# Tuning a nanobody against barrier-to-autointegration factor

The target was barrier-to-autointegration factor from Drosophila melanogaster.

Target sequence: MSGTSQKHRNFVAEPMGNKSVTELAGIGETLGGRLKDAGFDMAYTVLGQYLVLKKDEELFKDWMKEVCHASSKQASDCYNCLNDWCEEFL

Starting nanobody, numbered sequentially along the chain: QVQLVESGGALVQPGGSLRLSCAASGFTGIILSSRWYRQAPGKEREWVAGIIEIIDDISYEDSVKGRFTISRDDARNTVYLQMNSLKPEDTAVYYCAKTEFTEEGSVEEYWGQGTQVTVSS

A model of the two together, with the target as the first chain:
Amino acid sequence: MSGTSQKHRNFVAEPMGNKSVTELAGIGETLGGRLKDAGFDMAYTVLGQYLVLKKDEELFKDWMKEVCHASSKQASDCYNCLNDWCEEFL
Amino acid sequence: QVQLVESGGALVQPGGSLRLSCAASGFTGIILSSRWYRQAPGKEREWVAGIIEIIDDISYEDSVKGRFTISRDDARNTVYLQMNSLKPEDTAVYYCAKTEFTEEGSVEEYWGQGTQVTVSS
Repeated sequence: MSGTSQKHRNFVAEPMGNKSVTELAGIGETLGGRLKDAGFDMAYTVLGQYLVLKKDEELFKDWMKEVCHASSKQASDCYNCLNDWCEEFL
Repeated sequence: QVQLVESGGALVQPGGSLRLSCAASGFTGIILSSRWYRQAPGKEREWVAGIIEIIDDISYEDSVKGRFTISRDDARNTVYLQMNSLKPEDTAVYYCAKTEFTEEGSVEEYWGQGTQVTVSS
């Protein structure tokens, strides 16, 4: 199966600092705009939601679909990016 | 200035026990996680145990489950690794790491300098 994207690898290579939500894999300008409109403008705000949902993959993906109309692939890419980041830094 | 200082490493016989400490100072934000790693001579550093502190999620690497216990003392700003039934393959420098959500609104990682554990047969 295909591996991770460069965006994914860049994100998980270091602590997220104060990076924009659009630096997460699966989140481009369109989804990022919707997330920002909903109050999730920083990568760490999306990490916060991931932790509130206790790292549950299906709940997180469902939230992404509801909050920003993510496709299944976009939601999966974002979840996997956060999950890998958390395995390294959390 | 954030500081993490490990202590408690020593030379012990197989089957012995040690308690490592990771004393923290200088944090002004929220600690998201605390983790223990180890690095044996000639090997890559490996994760041993961790707490995601804000949700109390504790996990262990398979080879230490049942032998090692991570815990914390918030009053002392210290995280512990209780190591029982020590084996020669546990010989390594042990490091603690913490991830903080800083007061300035950033997510940052910090490392200690390590403490040597030697289990001699």

Every complex described here was a computed model, so every binding outcome was a prediction rather than a measurement.

## 1. S106N

The first mutant carried S106N, in the binder's CDR3, and its modelled interaction was far weaker than that of the starting design. The serine had rested against target G17, whereas with asparagine the nanobody could not be placed reliably. Glycine lets a neighbour come very close to its backbone, so there may have been too little room for the larger amide.

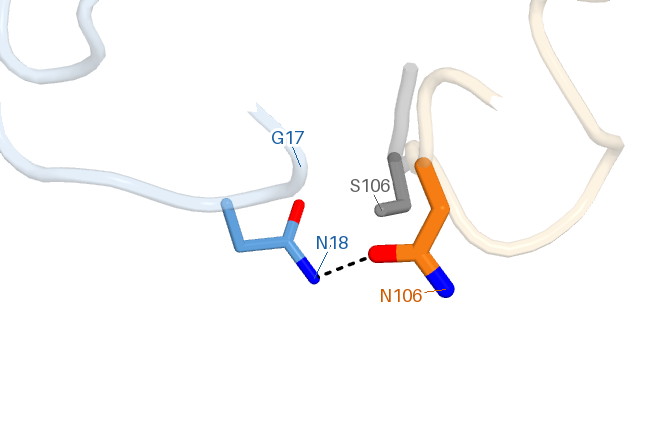
S106N near target G17 and N18, with the old side chain in gray, the new one in orange and target residues in blue. Here and below, any dashes link polar atoms that lie close in one sampled model; the text follows the consensus of the predictions, so the two can differ.

## 2. L32I and F101L

Pairing L32I in CDR1 with F101L in CDR3 weakened the modelled interaction. Both positions kept their partners, target L90 and Y44 respectively. Elsewhere, though, binder S33 lost its hydrogen bond to the backbone of target L90, and binder R35 and Y37 lost theirs to the backbone of target E88. The altered shapes may have shifted the binder, but neither substitution could be blamed individually.

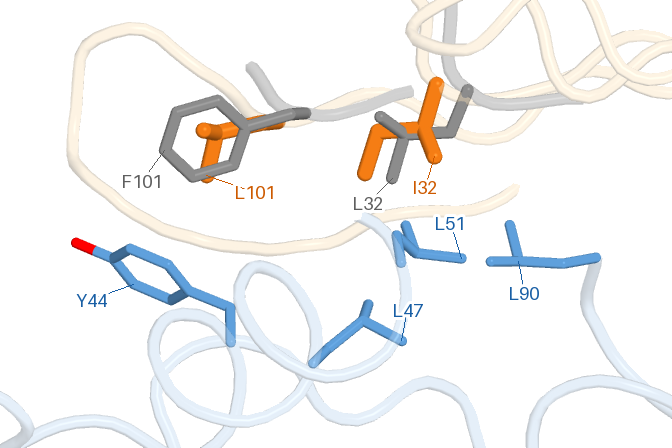
L32I and F101L with target Y44, L47, L51 and L90.

## 3. V107I

With V107I, in CDR3, the predicted interaction also became weaker. Like valine, isoleucine sat against target M16, Y44 and W85 and made a main-chain hydrogen bond with target G17. Farther away, binder S33 gained a bond to the backbone of target F89, while binder I52 lost contact with target K55. Perhaps valine already filled this hydrophobic patch, and the extra carbon nudged the binder aside.

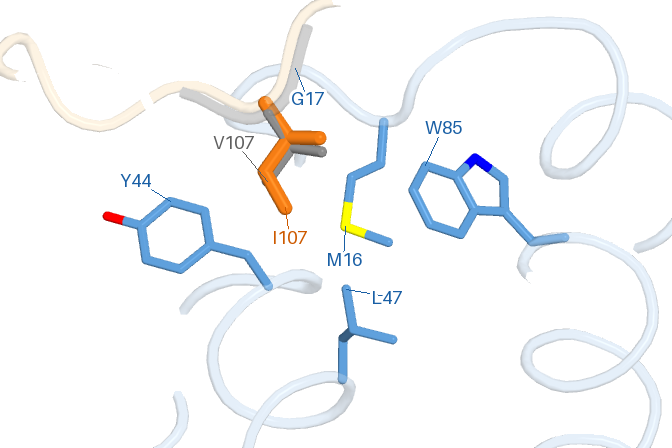
V107I among target M16, G17, Y44, L47 and W85.

## 4. I54V

The CDR2 substitution I54V made the modelled interaction slightly stronger, and this mutant became the working design. Isoleucine had leaned on target L51, a helix residue that the shorter valine only grazed. The contacts did not explain the small gain, though they suggested that close packing at this spot was dispensable.

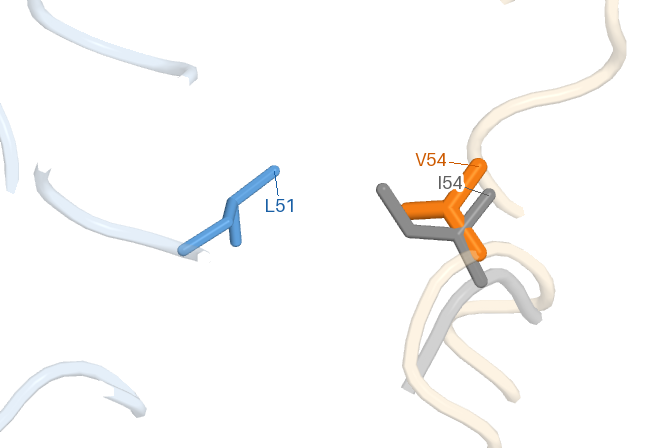
I54V beside target L51.

## 5. D57Y

Next came D57Y, also in CDR2, and the predicted interaction weakened sharply. Aspartate had formed a salt bridge with target K55, and the mutant had no dependable binding arrangement. A bulky, neutral ring cannot supply the negative charge that complements a lysine, which was a likely source of the loss.

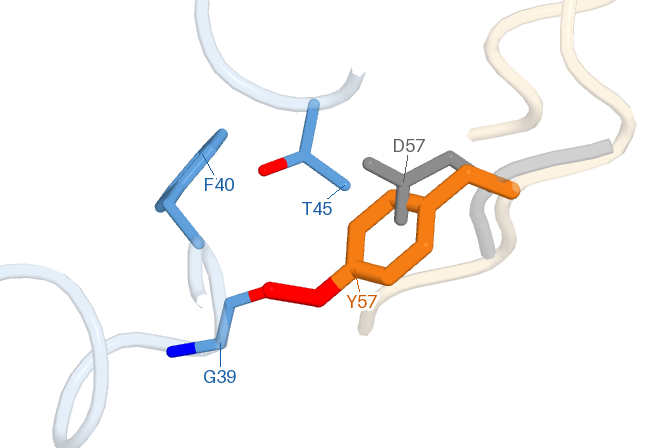
D57Y with target G39, F40 and T45, the old binder laid onto the new pose.

## 6. R35L and T99V

Together, R35L in CDR1 and T99V in CDR3 left the modelled interaction much weaker. Binder R35 had hydrogen-bonded to the backbone of target E88 and F89 while lying against F89 and L90. Binder T99 had also bonded to the F89 backbone and touched L90. Neither new side chain could donate a hydrogen bond, and the binder's placement became uncertain. This pair alone could not tell us which loss mattered.

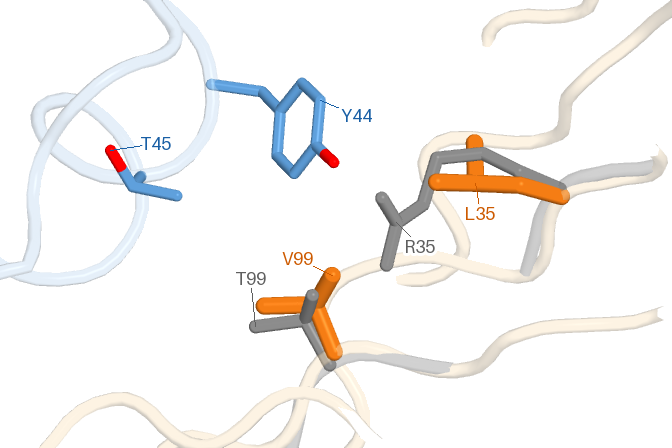
R35L and T99V with target Y44 and T45, the old binder overlaid on the new pose.

## 7. R35L

On its own, R35L still weakened the predicted interaction greatly. Even with binder T99 intact, no convincing complex emerged, so replacing the arginine was enough to do the damage. Target E88 and F89 lay at the end of a helix, where backbone carbonyls are typically exposed. Arginine's positive charge and hydrogen-bond donors probably suited that site in a way leucine could not.

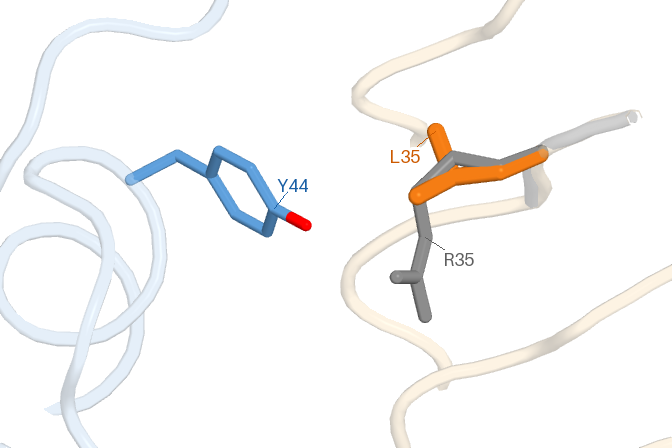
R35L with target Y44, the old binder superimposed on the new pose.

## 8. V107S

Back in CDR3, V107S produced a far weaker modelled interaction. Valine had nestled against target M16, Y44 and W85, but the serine mutant had no well-defined position on the target. A small hydroxyl group was presumably a poor match for a methionine and two aromatic residues. Taken with the isoleucine result, this suggested that both size and hydrophobicity mattered.

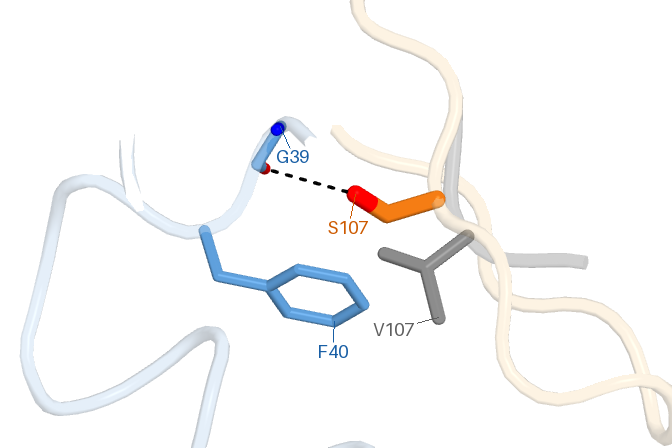
V107S with target G39 and F40, the old binder laid over the new pose.

## 9. R35M and E109V

The predicted interaction became much weaker when R35M in CDR1 was combined with E109V in CDR3. The nanobody bound in a different arrangement, with its M35 against target Y44 instead of the helix end. Binder E109 had touched target F89, while V109 found no consistent partner. This fitted a need for arginine at position 35, although the two effects were not separated.

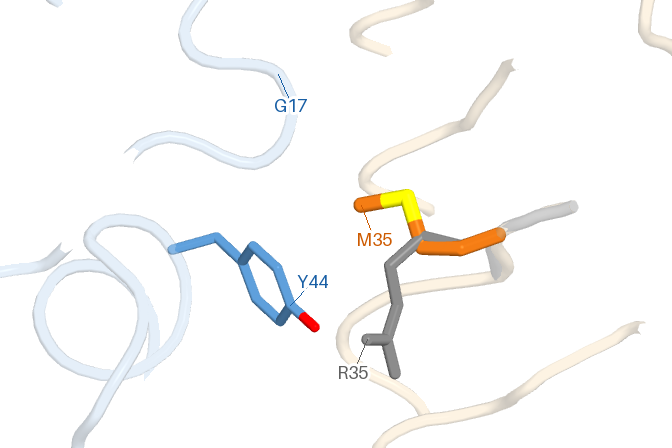
R35M with target G17 and Y44, the old binder overlaid on the new pose.

## 10. S106T

S106T added just a methyl group to CDR3, and the modelled interaction was far weaker. Threonine kept serine's contact with target G17 and added hydrogen bonds to the backbone of G17 and N18. The backbone of binder G105 also gained a bond to target Y44, while binder I55 lost contact with target L51. These changes did not readily explain so large a loss. As with asparagine, bulk may have been the problem, and extra hydrogen bonds were no guarantee of improvement.

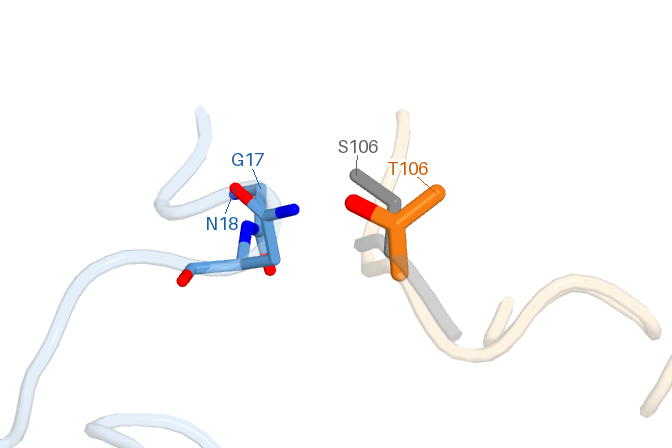
S106T beside target G17 and N18.

## 11. V107I

V107I returned, now alongside I54V, and once more the predicted interaction weakened. The contacts with target M16, Y44 and W85 survived, as did the main-chain bond to target G17, so no missing contact accounted for it. Still, the same result in two backgrounds supported the idea that valine was the better fit.

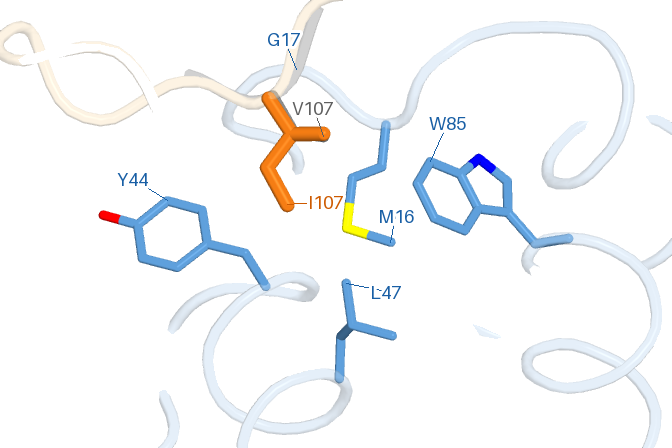
V107I with target M16, G17, Y44, L47 and W85.

## 12. E108Q

Removing a CDR3 charge through E108Q made the modelled interaction much weaker. Glutamate and glutamine both merely skimmed target P15 and G17. Binder S106 lost its packing against G17, and binder S33 gained a bond to the backbone of target F89. With so little direct contact to explain the result, the glutamate may have acted indirectly, perhaps by shaping the loop.

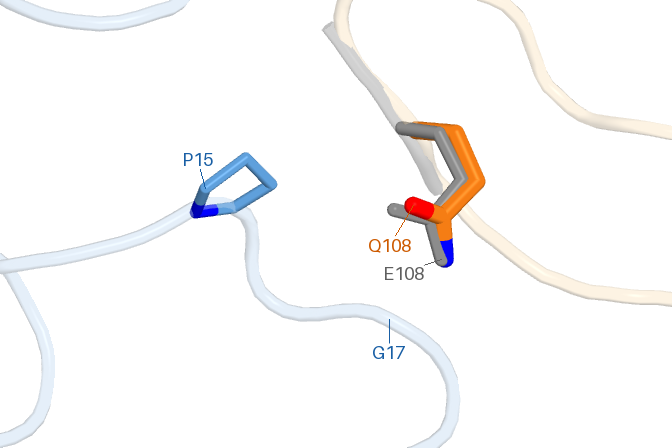
E108Q near target P15 and G17.

## 13. D57E and E109Q

The combination of D57E in CDR2 and E109Q in CDR3 strengthened the modelled interaction, and both joined I54V in the working design. The longer E57 preserved the salt bridge to target K55. Where binder E109 had pressed against target F89, Q109 only brushed P15, E88 and F89.

Meanwhile, binder R35 exchanged its bond to the backbone of target F89 for bonds to the backbone of C86 and E87, and binder T99 lost its packing against target L90. A better grip by the arginine on the helix end was a plausible reason for the gain, but neither substitution was tested alone.

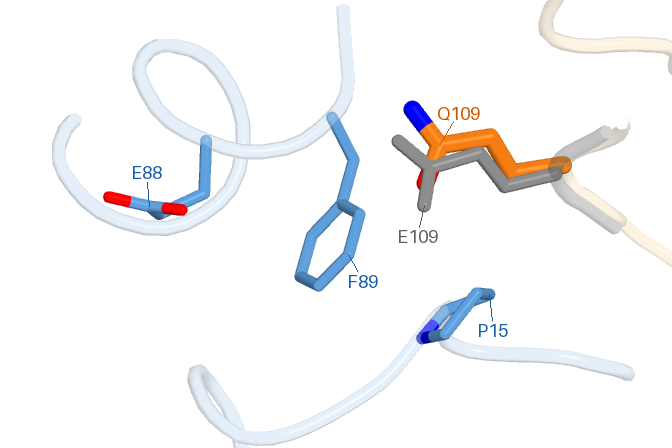
E109Q near target P15, E88 and F89.

## 14. E108W

Against this updated working design, the CDR3 substitution E108W gave a far weaker predicted interaction. Glutamate had made only glancing contact with target P15 and G17, yet tryptophan left the binder without a reliable placement. Since the similarly sized glutamine had also fared badly, loss of the charge seemed a better common explanation than bulk.

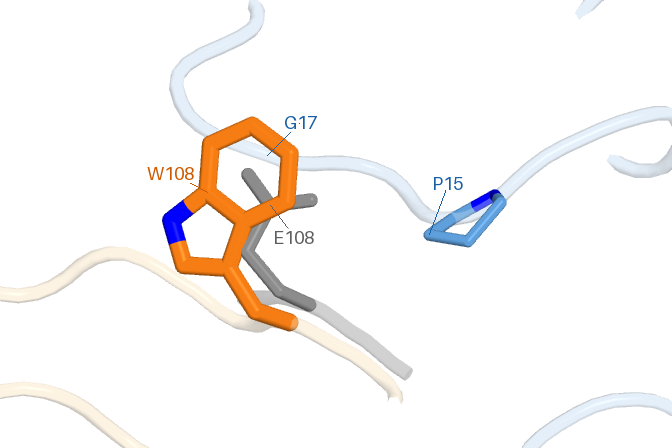
E108W with target P15 and G17.

## 15. Q109H

One position along, Q109H weakened the modelled interaction severely. Glutamine had sat lightly beside target P15, E88 and F89, and with histidine the complex was too uncertain to interpret. A rigid ring may have been harder to accommodate there than a flexible chain.

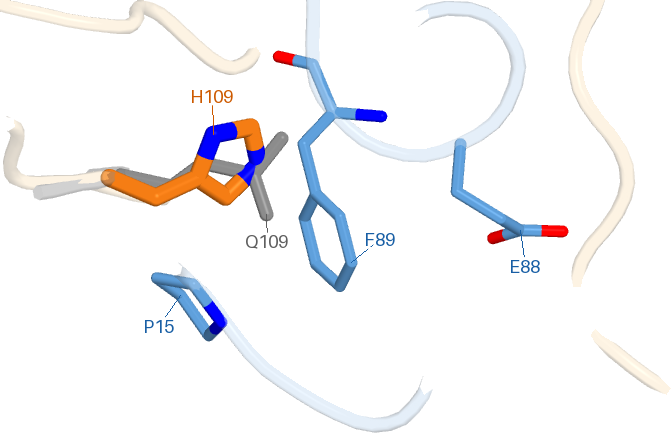
Q109H with target P15, E88 and F89.

## 16. G105P

G105P, in CDR3, made the predicted interaction stronger and was carried into the working design. Glycine had scarcely reached target N18 and Y44, whereas proline settled against Y44. Proline rings often pair well with aromatic side chains, and they also restrict the backbone, so better packing, a stiffer loop or both could have helped.

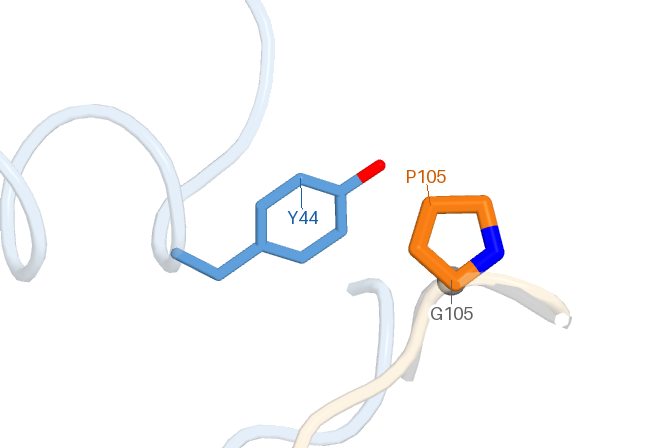
G105P beside target Y44.

## 17. Q109D

With Q109D, again in CDR3, the modelled interaction became far weaker. Aspartate made closer contact with target P15 and F89 than glutamine had. However, binder R35 gave up its bonds to the backbone of target C86 and E87, bonding to and resting on F89 instead. Binder S33 also switched its backbone partner from target L90 to F89. The short, negatively charged side chain may have drawn the arginine out of a more favorable arrangement.

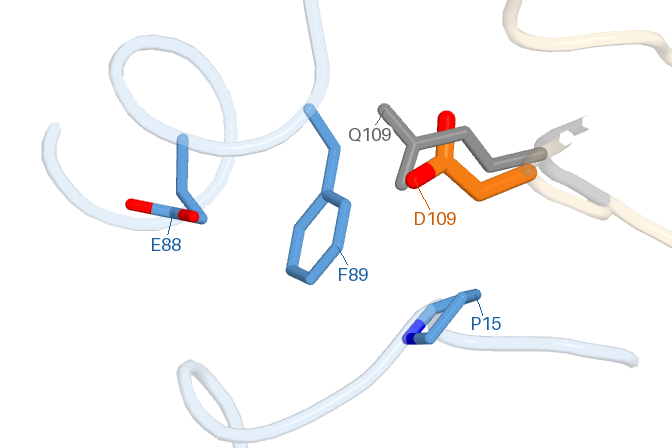
Q109D with target P15, E88 and F89.

## 18. I55V

The CDR2 substitution I55V left the predicted interaction essentially unchanged and was not kept. Isoleucine had lain against target K55, while valine made no lasting contact. Binder S33 and S106 gained bonds to the backbone of target F89 and N18 respectively, and binder R35 shifted its packing from target L90 to F89. These gains and losses may have cancelled out.

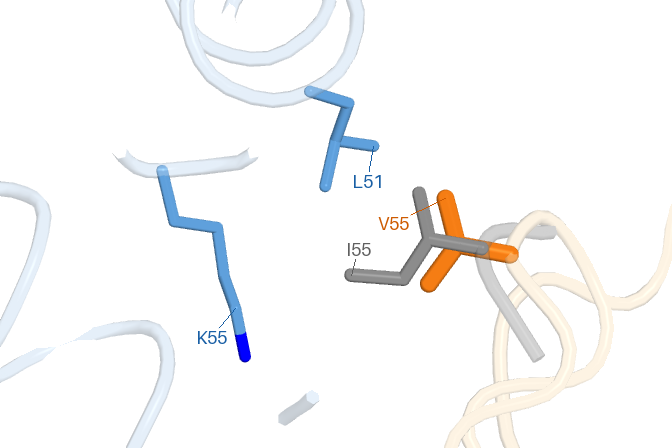
I55V near target L51 and K55.

## What the predictions favored

The best design overall carried I54V, D57E, G105P and E109Q, and its modelled interaction was far stronger than that of the starting nanobody, with a confidently predicted interface.

Final sequence: QVQLVESGGALVQPGGSLRLSCAASGFTGIILSSRWYRQAPGKEREWVAGIIEVIDEISYEDSVKGRFTISRDDARNTVYLQMNSLKPEDTAVYYCAKTEFTEEPSVEQYWGQGTQVTVSS

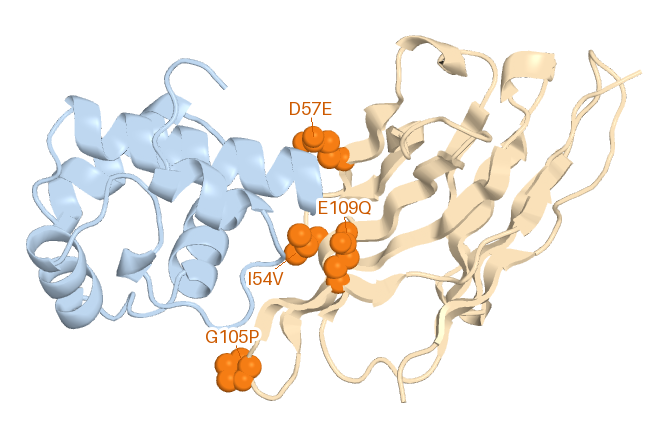
The whole final complex, with the target in pale blue, the binder in pale orange and the side chains that differ from the start as orange spheres.

So what did this target want? At its helix end, the predictions favored hydrogen-bond donors directed at the backbone. Binder R35 reached target C86, E87 and E88, supported by binder Y37, T99 and S33 at E88, F89 and L90 respectively. The hydrophobic binder residues L32 and I52 lay against L90.

Around target M16, Y44 and W85, the models preferred closely fitted nonpolar side chains: valine at binder position 107 and proline at 105, with F101 also meeting Y44. Beside target G17, they favored a small serine at binder position 106. The best design also kept an acidic residue at 57 opposite target K55, along with glutamate at 108 and glutamine at 109. Binder positions 54 and 55 tolerated trimming to valine.

The predictions argued against replacing binder R35 with a hydrophobic residue, enlarging S106, making V107 larger or polar, removing the charge at 57 or 108, and putting histidine or aspartate at 109.